Biochemist: The target is the phosphorylated carbohydrates phosphatase TM_1254: MDGVLFDTERMYQQTWREIAEERGIKLGDGFTKAISGTSGSGMARVLEEWYQVKDGAEIARECMERMEKKLSIHVPVKEGVREILGFFQERGVLLAVASSSSVEQIEANLRGSGIREYFTAVTSGSEVERGKPAPDIFLRAAEKIGCRPEECFVFEDSVNGVRAGIRAGCATIMVPDLIEAPPEIRPGCLAVCSSLSEALQVCR

The starting nanobody, numbered sequentially along its chain, is: EVQLVESGGGLVQPGRSLTLSCAASGFTISDYQMGWYRQAPGKQRELVALILGPSTWYADSVKGRFTISRDNAKNSIYLQMNSLRPEDTALYYCAAGDIKRFRIYWGQGTQVTVSS

The two are predicted to dock like this:
Amino acid sequence: MDGVLFDTERMYQQTWREIAEERGIKLGDGFTKAISGTSGSGMARVLEEWYQVKDGAEIARECMERMEKKLSIHVPVKEGVREILGFFQERGVLLAVASSSSVEQIEANLRGSGIREYFTAVTSGSEVERGKPAPDIFLRAAEKIGCRPEECFVFEDSVNGVRAGIRAGCATIMVPDLIEAPPEIRPGCLAVCSSLSEALQVCR
Amino acid sequence: EVQLVESGGGLVQPGRSLTLSCAASGFTISDYQMGWYRQAPGKQRELVALILGPSTWYADSVKGRFTISRDNAKNSIYLQMNSLRPEDTALYYCAAGDIKRFRIYWGQGTQVTVSS
């Protein structure tokens, strides 16, 4: 979902910088890499270092509150998303969302962007015992749409998501977002595409 | 008509080797991601190995023991299975991934049984 359907990581990066500017802090060039993929106490430590504060969790909460407000107004759809969803719908392909986010957040983003109707099912990370890179979320998503995993295609932007897709036995296409595909992941991929627009052009 | 025909399965003792073959017809394998899957009784089908051009991928459970290869002149792929274990017992399937059509083509499978 994030980094594949929605350009939410760019919104986070902008929001981090807005908070820094209001506090008179300049986030250097290394911040994007340092904060990417962090959560919980790891994120808090990065924020403490880069914002020079005692309580990184306060900065994280402020960011999340601003993000919630921004997303309630506009959900940024990535390039090629509407086109490839239309392509699959026209051909009767069953579509599912499998995301580590809560069911509420997944549904809010899908409805707020106007693409909810394309998807037969939604699977939250809360529904499975093991998160990515374990295959559980993709196995569950395939079950919900009545498909065998080995007959499914997975689109993922992250290394852990790609590993999960391959381990599920799905034909896996990597669409990198902010972090490039490392060399060791490419052999297991059916393809690595710069965007969903490029993935669609291969189909034509 | 696309067809994939596996052969080379059988009964072997633990620690022995076996070579599986998959002959393709109706398409040229050099243009496709080819692979081997296996399905043990009562279990889900699992990916074993992939080959696309010069690149190969292996499941952790078989890495170092199995080798996937291709012969474009014979339009065939192979799976060399060394140091076989009882847990390698399964029906082995050949598969071809077609990104242009978003389709997966399957063979009928060949049985491998590793038992004393």
């Amino acid at each position: 979902m994030d980094g594949v359907l929605f350009d939410t990581e760019r919104m986070y990066q902008q929001t981090w910088r807005e908070i820094a500017e209001e506090r008179g802090i300049k986030l250097g060039d290394g911040f994007t890499k340092a904060i990417s993929g962090t959560s919980g106490s790891g994120m808090a430590r990065v924020l403490e270092e880069w914002y020079q504060v005692k309580d990184g969790a306060e900065i994280a909460r402020e960011c999340m509150e601003r993000m919630e407000k921004k997303l309630s107004i506009h959900v940024p759809v990535k390039e090629g998303v509407r086109e490839i969803l239309g392509f699959f719908q026209e051909r009767g392909v069953l579509l599912a969302v499998a995301s580590s986010s809560s069911v509420e957040q997944i549904e809010a983003n899908l409805r707020g962007s106007g693409i909810r109707e394309y998807f037969t099912a939604v699977t939250s990370g809360s529904e499975v015992e093991r998160g990515k890179p374990a295959p559980d979320i993709f196995l569950r998503a395939a079950e919900k749409i009545g498909c065998r995993p080995e007959e499914c295609f997975v689109f993922e932007d992250s290394v852990n998501g790609v590993r999960a897709g391959i381990r599920a036995g799905c034909a896996t296409i990597m669409v990198p977002d902010l972090i490039e595909a490392p060399p060791e992941i490419r052999p297991g991929c059916l393809a690595v595409c710069s965007s969903l627009s490029e993935a669609l052009q291969v189909c034509r | 008509e696309v067809q994939l025909v596996e052969s080379g399965g059988g009964l072997v003792q633990p620690g022995r080797s076996l070579t599986l073959s998959c002959a393709a017809s109706g398409f040229t394998i050099s243009d496709y991601q080819m692979g081997w899957y296996r399905q043990a009784p009562g279990k889900q089908r699992e990916l074993v190995a992939l080959i696309l051009g010069p690149s190969t991928w292996y499941a952790d459970s078989v890495k170092g023991r199995f080798t996937i290869s291709r012969d474009n002149a014979k339009n065939s792929i192979y799976l060399q299975m060394n140091s076989l274990r009882p847990e390698d017992t399964a029906l082995y399937y050949c598969a071809a991934g077609d990104i242009k059509r978003f389709r997966i083509y399957w063979g009928q499978g060949t049985q491998v049984t590793v038992s004393s």

Structural biologist: Every structure and every effect on binding discussed here comes from computation rather than measurement.

Biochemist: In the binder's CDR3, I104 rests against F153 on a target strand. What does I104N do?

Structural biologist: The mutant ranks far lower than the starting design, which remains the incumbent. No reliable binding arrangement emerges. A polar amide is probably a poor substitute for a hydrocarbon side chain against that aromatic ring.

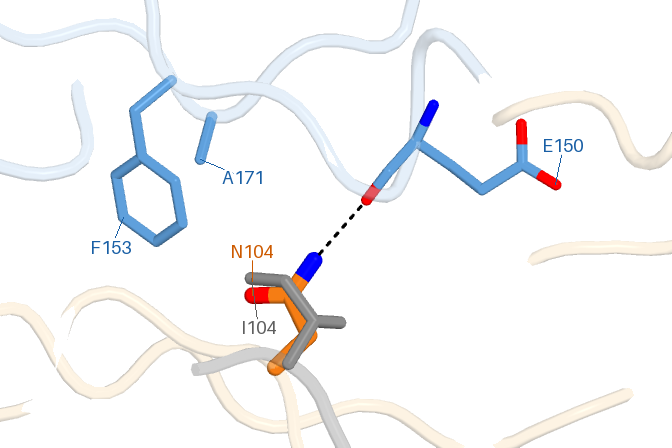
I104N near target E150, F153 and A171, with the old side chain gray, the new one orange and target residues blue. Dashes in these pictures mark polar contacts in a single prediction; the text counts only contacts that most of the models share.

Biochemist: Also in CDR3, F102 contacts the target's F87, F88, F153, F155 and C203. How does F102L fare?

Structural biologist: It is predicted to stabilize the complex and becomes the incumbent. Leucine keeps the contacts with F88, F153 and C203 while giving up F87 and F155. A smaller hydrophobic side chain may settle more comfortably among these rings.

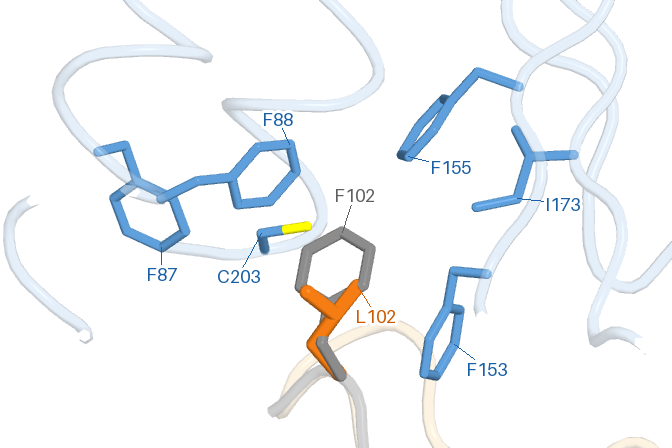
F102L among target F87, F88, F153, F155, I173 and C203.

Biochemist: W57 in CDR2 lies against target I166, P187 and G188. What about leucine there, W57L?

Structural biologist: That is expected to hurt badly, and the binder can no longer be placed with confidence. Tryptophan's broad ring spans a helix residue and a neighboring loop, a surface that leucine is probably too small to cover.

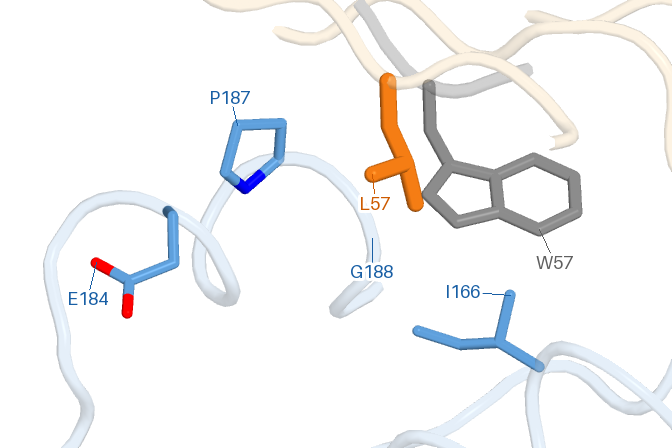
W57L beside target I166, E184, P187 and G188.

Biochemist: The incumbent's L102 touches target F88, F153 and C203. What happens with L102V?

Structural biologist: The predicted effect is strongly negative, with no dependable model of the complex. Both phenylalanine and leucine reach this patch, so valine may be too short, or its branch near the backbone may be awkward.

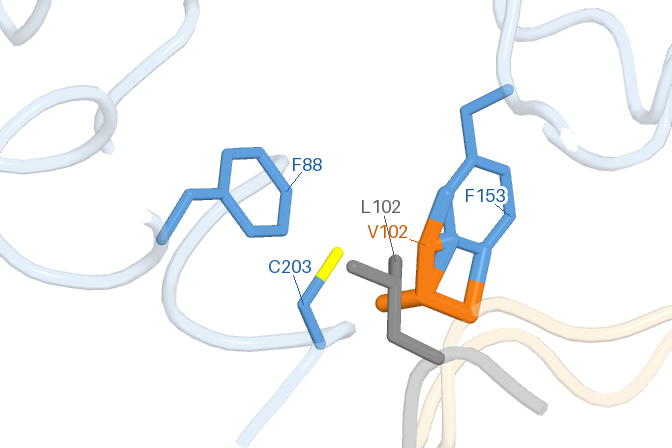
L102V with target F88, F153 and C203.

Biochemist: L52 in CDR2 only grazes target C189 and L190. How does L52I compare?

Structural biologist: It ranks far below the incumbent, and its position on the target is uncertain. Such light contacts do not explain so large a drop, though moving the branch point might disturb CDR2.

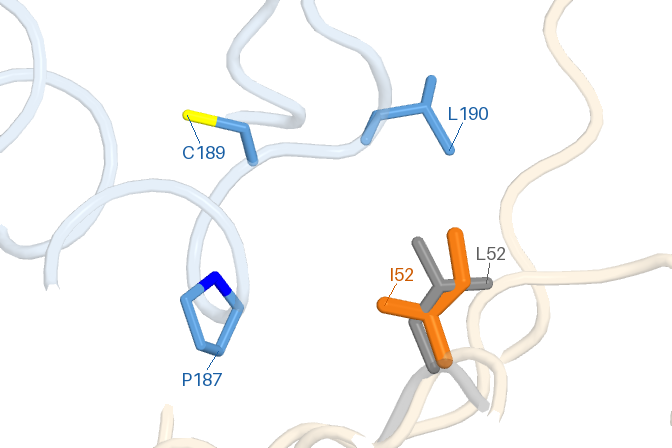
L52I near target P187, C189 and L190.

Biochemist: S55, also in CDR2, sits against target P187. What is the prediction for S55V?

Structural biologist: Valine is predicted to destabilize the complex severely. No convincing pose remains to inspect, but a bulkier, branched residue may crowd the proline or strain the binder's loop.

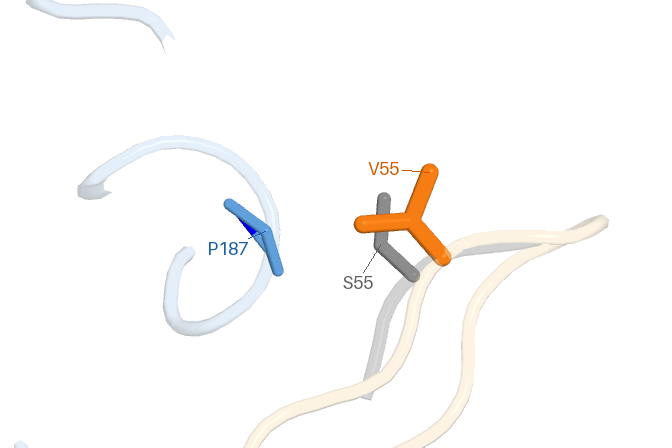
S55V next to target P187.

Biochemist: Q33 in CDR1 hydrogen-bonds to the target's C189 backbone and contacts L190, while K100 in CDR3 brushes target V202 and C203. What do Q33S and K100R do together?

Structural biologist: The pair ranks much lower and yields no trustworthy placement. Serine is probably too short to make glutamine's hydrogen bond, although this mutant alone cannot separate the replacements.

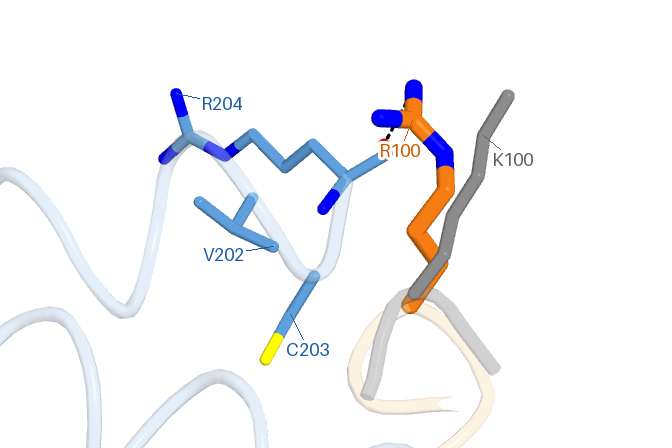
K100R near target V202, C203 and R204.

Biochemist: Suppose Q33M comes with I99M. Q33 holds target C189 and L190, and I99 in CDR3 nestles against target I173, L190 and V202.

Structural biologist: The combination is expected to hurt greatly. The binder adopts a different pose, with M33 against target A60 and M64, and M99 against target Y12, W16 and M43. Losing glutamine's polar group, isoleucine's shape or both may undermine the original site.

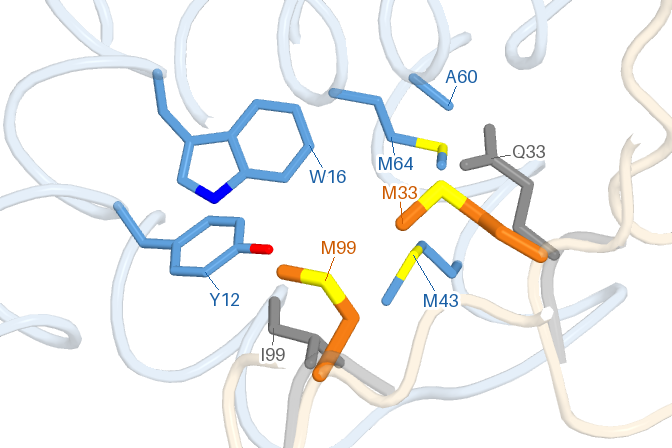
I99M and Q33M with target Y12, W16, M43, A60 and M64, the old binder laid onto the new pose.

Biochemist: The binder's K100 makes only glancing contact with target V202 and C203. What about K100F?

Structural biologist: Its predicted effect is large and negative, and the binding geometry is unresolved. The old contacts offer little explanation; perhaps this position suits a flexible, charged side chain better than an aromatic ring.

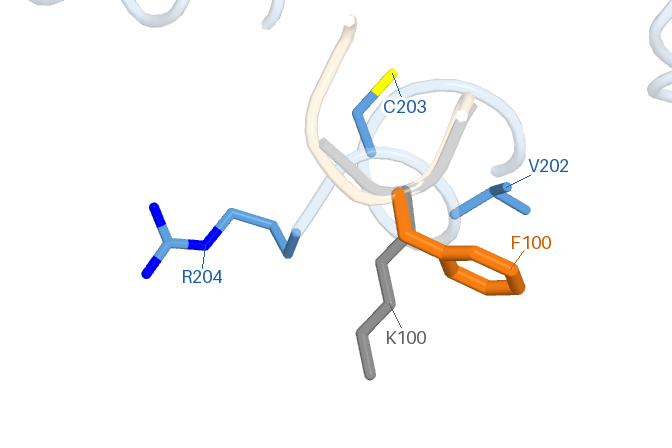
K100F beside target V202, C203 and R204.

Biochemist: And Q33R with K100R, changing the glutamine that bonds to target C189 and the lysine that skims V202 and C203?

Structural biologist: This mutant ranks far lower, without a credible pose. Arginine can donate hydrogen bonds, but its length and charge may not suit glutamine's place against the target loop. Neither replacement is isolated here.

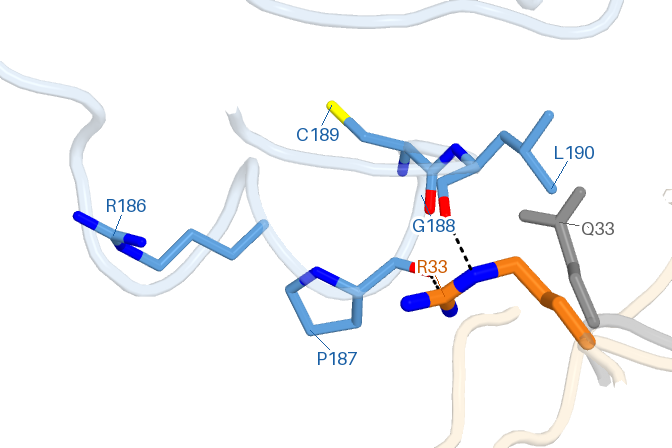
Q33R alongside target residues R186 through L190.

Biochemist: Binder L52 lightly touches target C189 and L190, and R103 in CDR3 just reaches target F153. How do L52M and R103V fare as a pair?

Structural biologist: They are predicted to destabilize the complex greatly. M52 now grazes target R186, while V103 stays in faint contact with F153. These small shifts explain neither the size of the loss nor which replacement causes it.

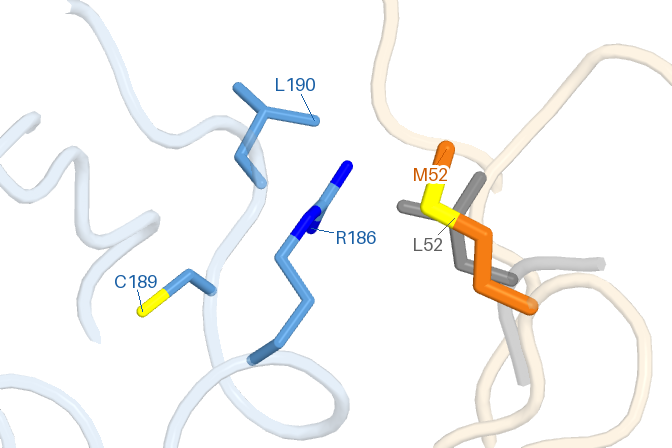
L52M near target R186, C189 and L190.

Biochemist: Back at binder S55, against target P187, what does S55A do?

Structural biologist: It ranks about level, so the incumbent keeps serine. Alanine preserves the contact with P187. Taken with the valine result, this suggests that small size matters more here than the hydroxyl.

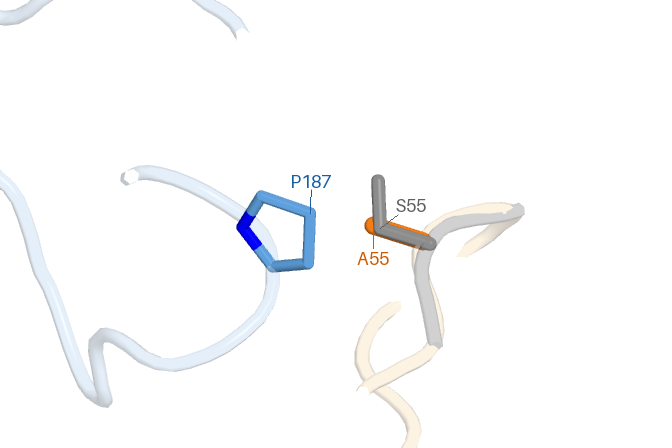
S55A next to target P187.

Biochemist: The binder's R103 makes only slight contact with target F153. How does R103L compare?

Structural biologist: The predicted effect is strongly negative, and no reliable pose emerges. So faint a contact does not account for that. Both mutants with a hydrophobic residue here fare poorly, so arginine may help CDR3 keep its shape, perhaps by favoring the solvent-facing side.

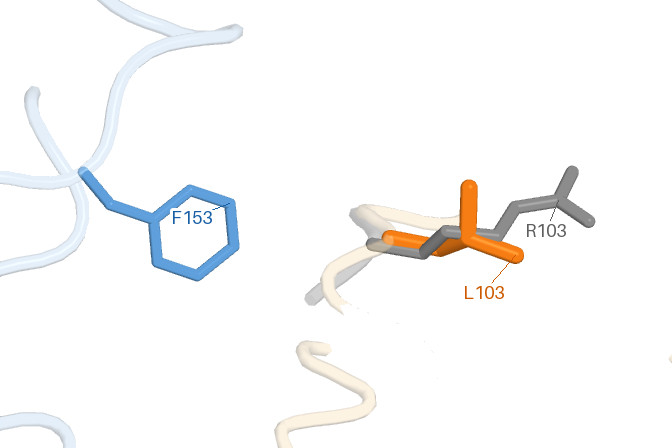
R103L near target F153, with the mutant laid onto the incumbent's pose.

Biochemist: P54 in CDR2 has no consistent target contact, and binder K100 lies at the fringe of target V202 and C203. What comes of P54D plus K100R?

Structural biologist: The pair is expected to help, and both join F102L in the incumbent. D54 makes no lasting contact either, and R100 brushes the same residues as lysine, so the contacts leave the gain unexplained. Loop shape or charge distribution could matter, but neither replacement can take the credit alone.

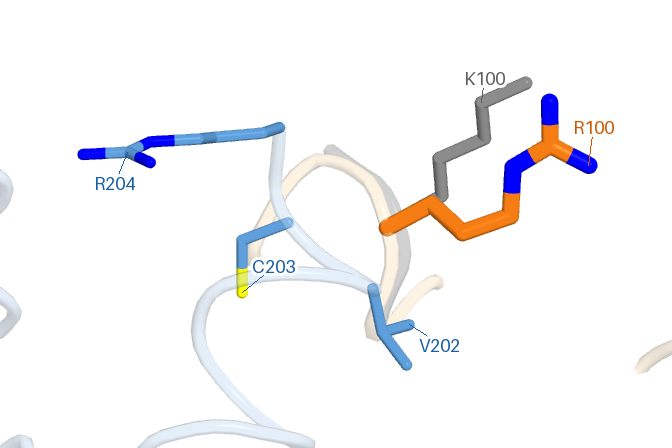
K100R beside target V202, C203 and R204.

Biochemist: Binder I104 leans on target F153. What does its isomer do there, in I104L?

Structural biologist: It ranks far lower. Leucine still meets F153, and binder R45 gains a salt bridge to target E150. However, binder Q33 loses a hydrogen bond to the target's G188 backbone, and framework residues Y37 and L47 lose their packing against target E150 and G169, respectively. With the asparagine result, this suggests that the position needs isoleucine's shape as well as its hydrophobicity to seat the binder.

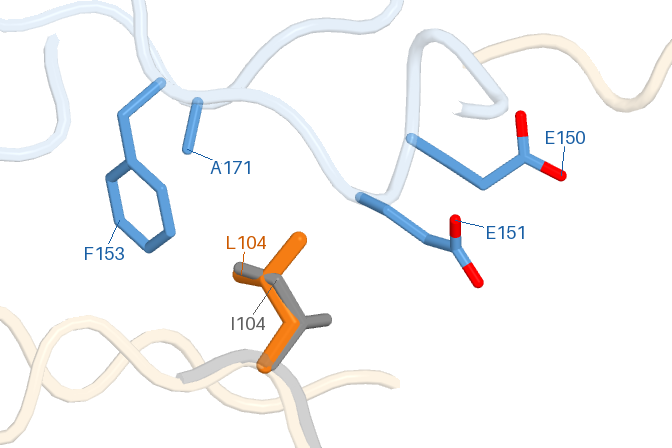
I104L with target E150, E151, F153 and A171.

Biochemist: G97 in CDR3 scarcely reaches target L190. What about G97A?

Structural biologist: Alanine is predicted to stabilize the complex and is carried into the incumbent. It now packs against L190, so the added methyl group probably fills a small gap. It may also make the loop less flexible.

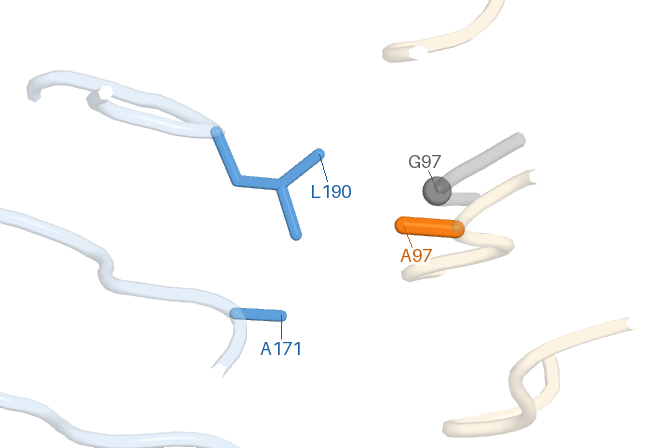
G97A near target A171 and L190.

Biochemist: R101 in CDR3 brushes R91 on a target helix. What happens with R101D?

Structural biologist: It is expected to hurt. Aspartate forms no salt bridge with R91, nor any persistent target contact. Binder R100 gains packing against target V202, and L102 against target F87 and C203, but S55 loses its hold on target P187, and A97 and I99 lose theirs on target L190. The binder may be shifting away from that loop, at a cost the new contacts do not repay.

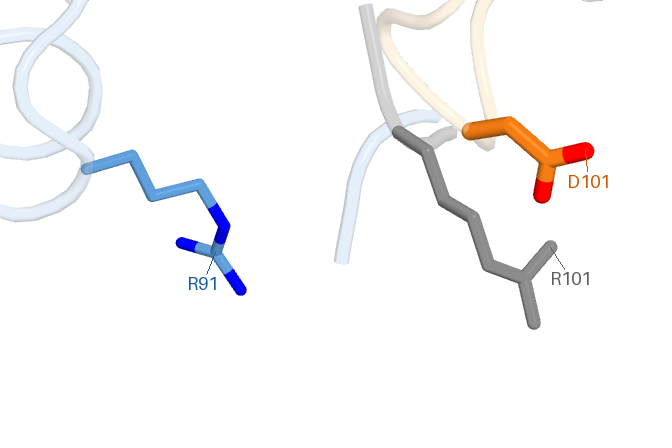
R101D beside target R91.

Biochemist: The incumbent's Q33 hydrogen-bonds to the backbone of target G188 and C189 and rests on L190. What does Q33S do by itself?

Structural biologist: It ranks much lower, and the complex cannot be modelled with confidence. Here serine is the only change, which supports the idea that glutamine's reach and amide group are needed to engage that backbone.

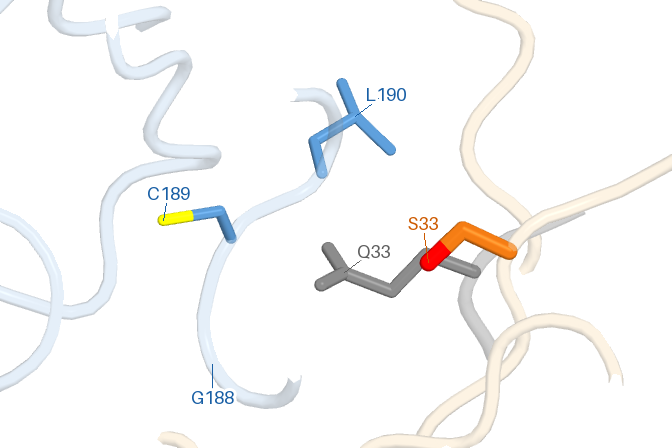
Q33S with target G188, C189 and L190.

Biochemist: Which design ranks highest overall?

Structural biologist: The one carrying P54D, G97A, K100R and F102L. It ranks far higher than the start, and its interface is predicted with confidence. Its sequence is: EVQLVESGGGLVQPGRSLTLSCAASGFTISDYQMGWYRQAPGKQRELVALILGDSTWYADSVKGRFTISRDNAKNSIYLQMNSLRPEDTALYYCAAADIRRLRIYWGQGTQVTVSS

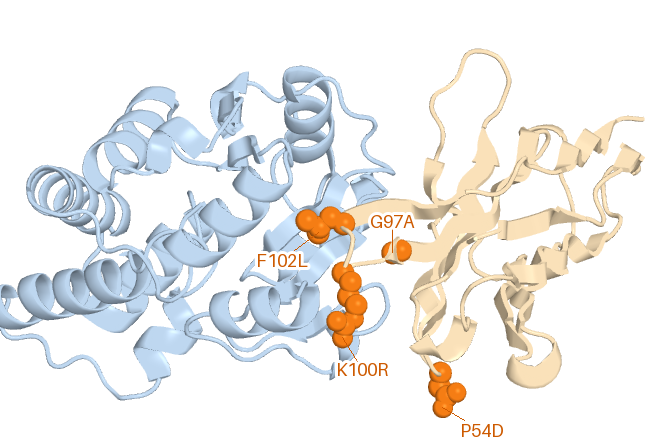
The whole final complex, with the target pale blue, the binder pale orange and the side chains that differ from the start as orange spheres.

Biochemist: So what does this target want from a binder?

Structural biologist: The predictions favor closely fitted hydrophobic side chains in CDR3: alanine at 97 against target L190, isoleucine at 99 against target I173, L190, V202 and C203, leucine at 102 against target F88 and F153, and isoleucine at 104 against F153. Along the target loop from P187 to L190, they favor glutamine at binder position 33 for backbone hydrogen bonds, leucine at 52, a small residue at 55 and tryptophan at 57. Framework residues Y37, R45, L47, L50 and W106 complete the interface around target E150, G169 and G188, though no mutant tests them.

At the edges, the predictions favor aspartate at 54 together with arginine at 100, and keeping the arginines at 101 and 103. They argue against shrinking 33 or 57, placing valine at 55 or 102, phenylalanine at 100 or asparagine at 104, and treating leucine and isoleucine as interchangeable at 52 or 104.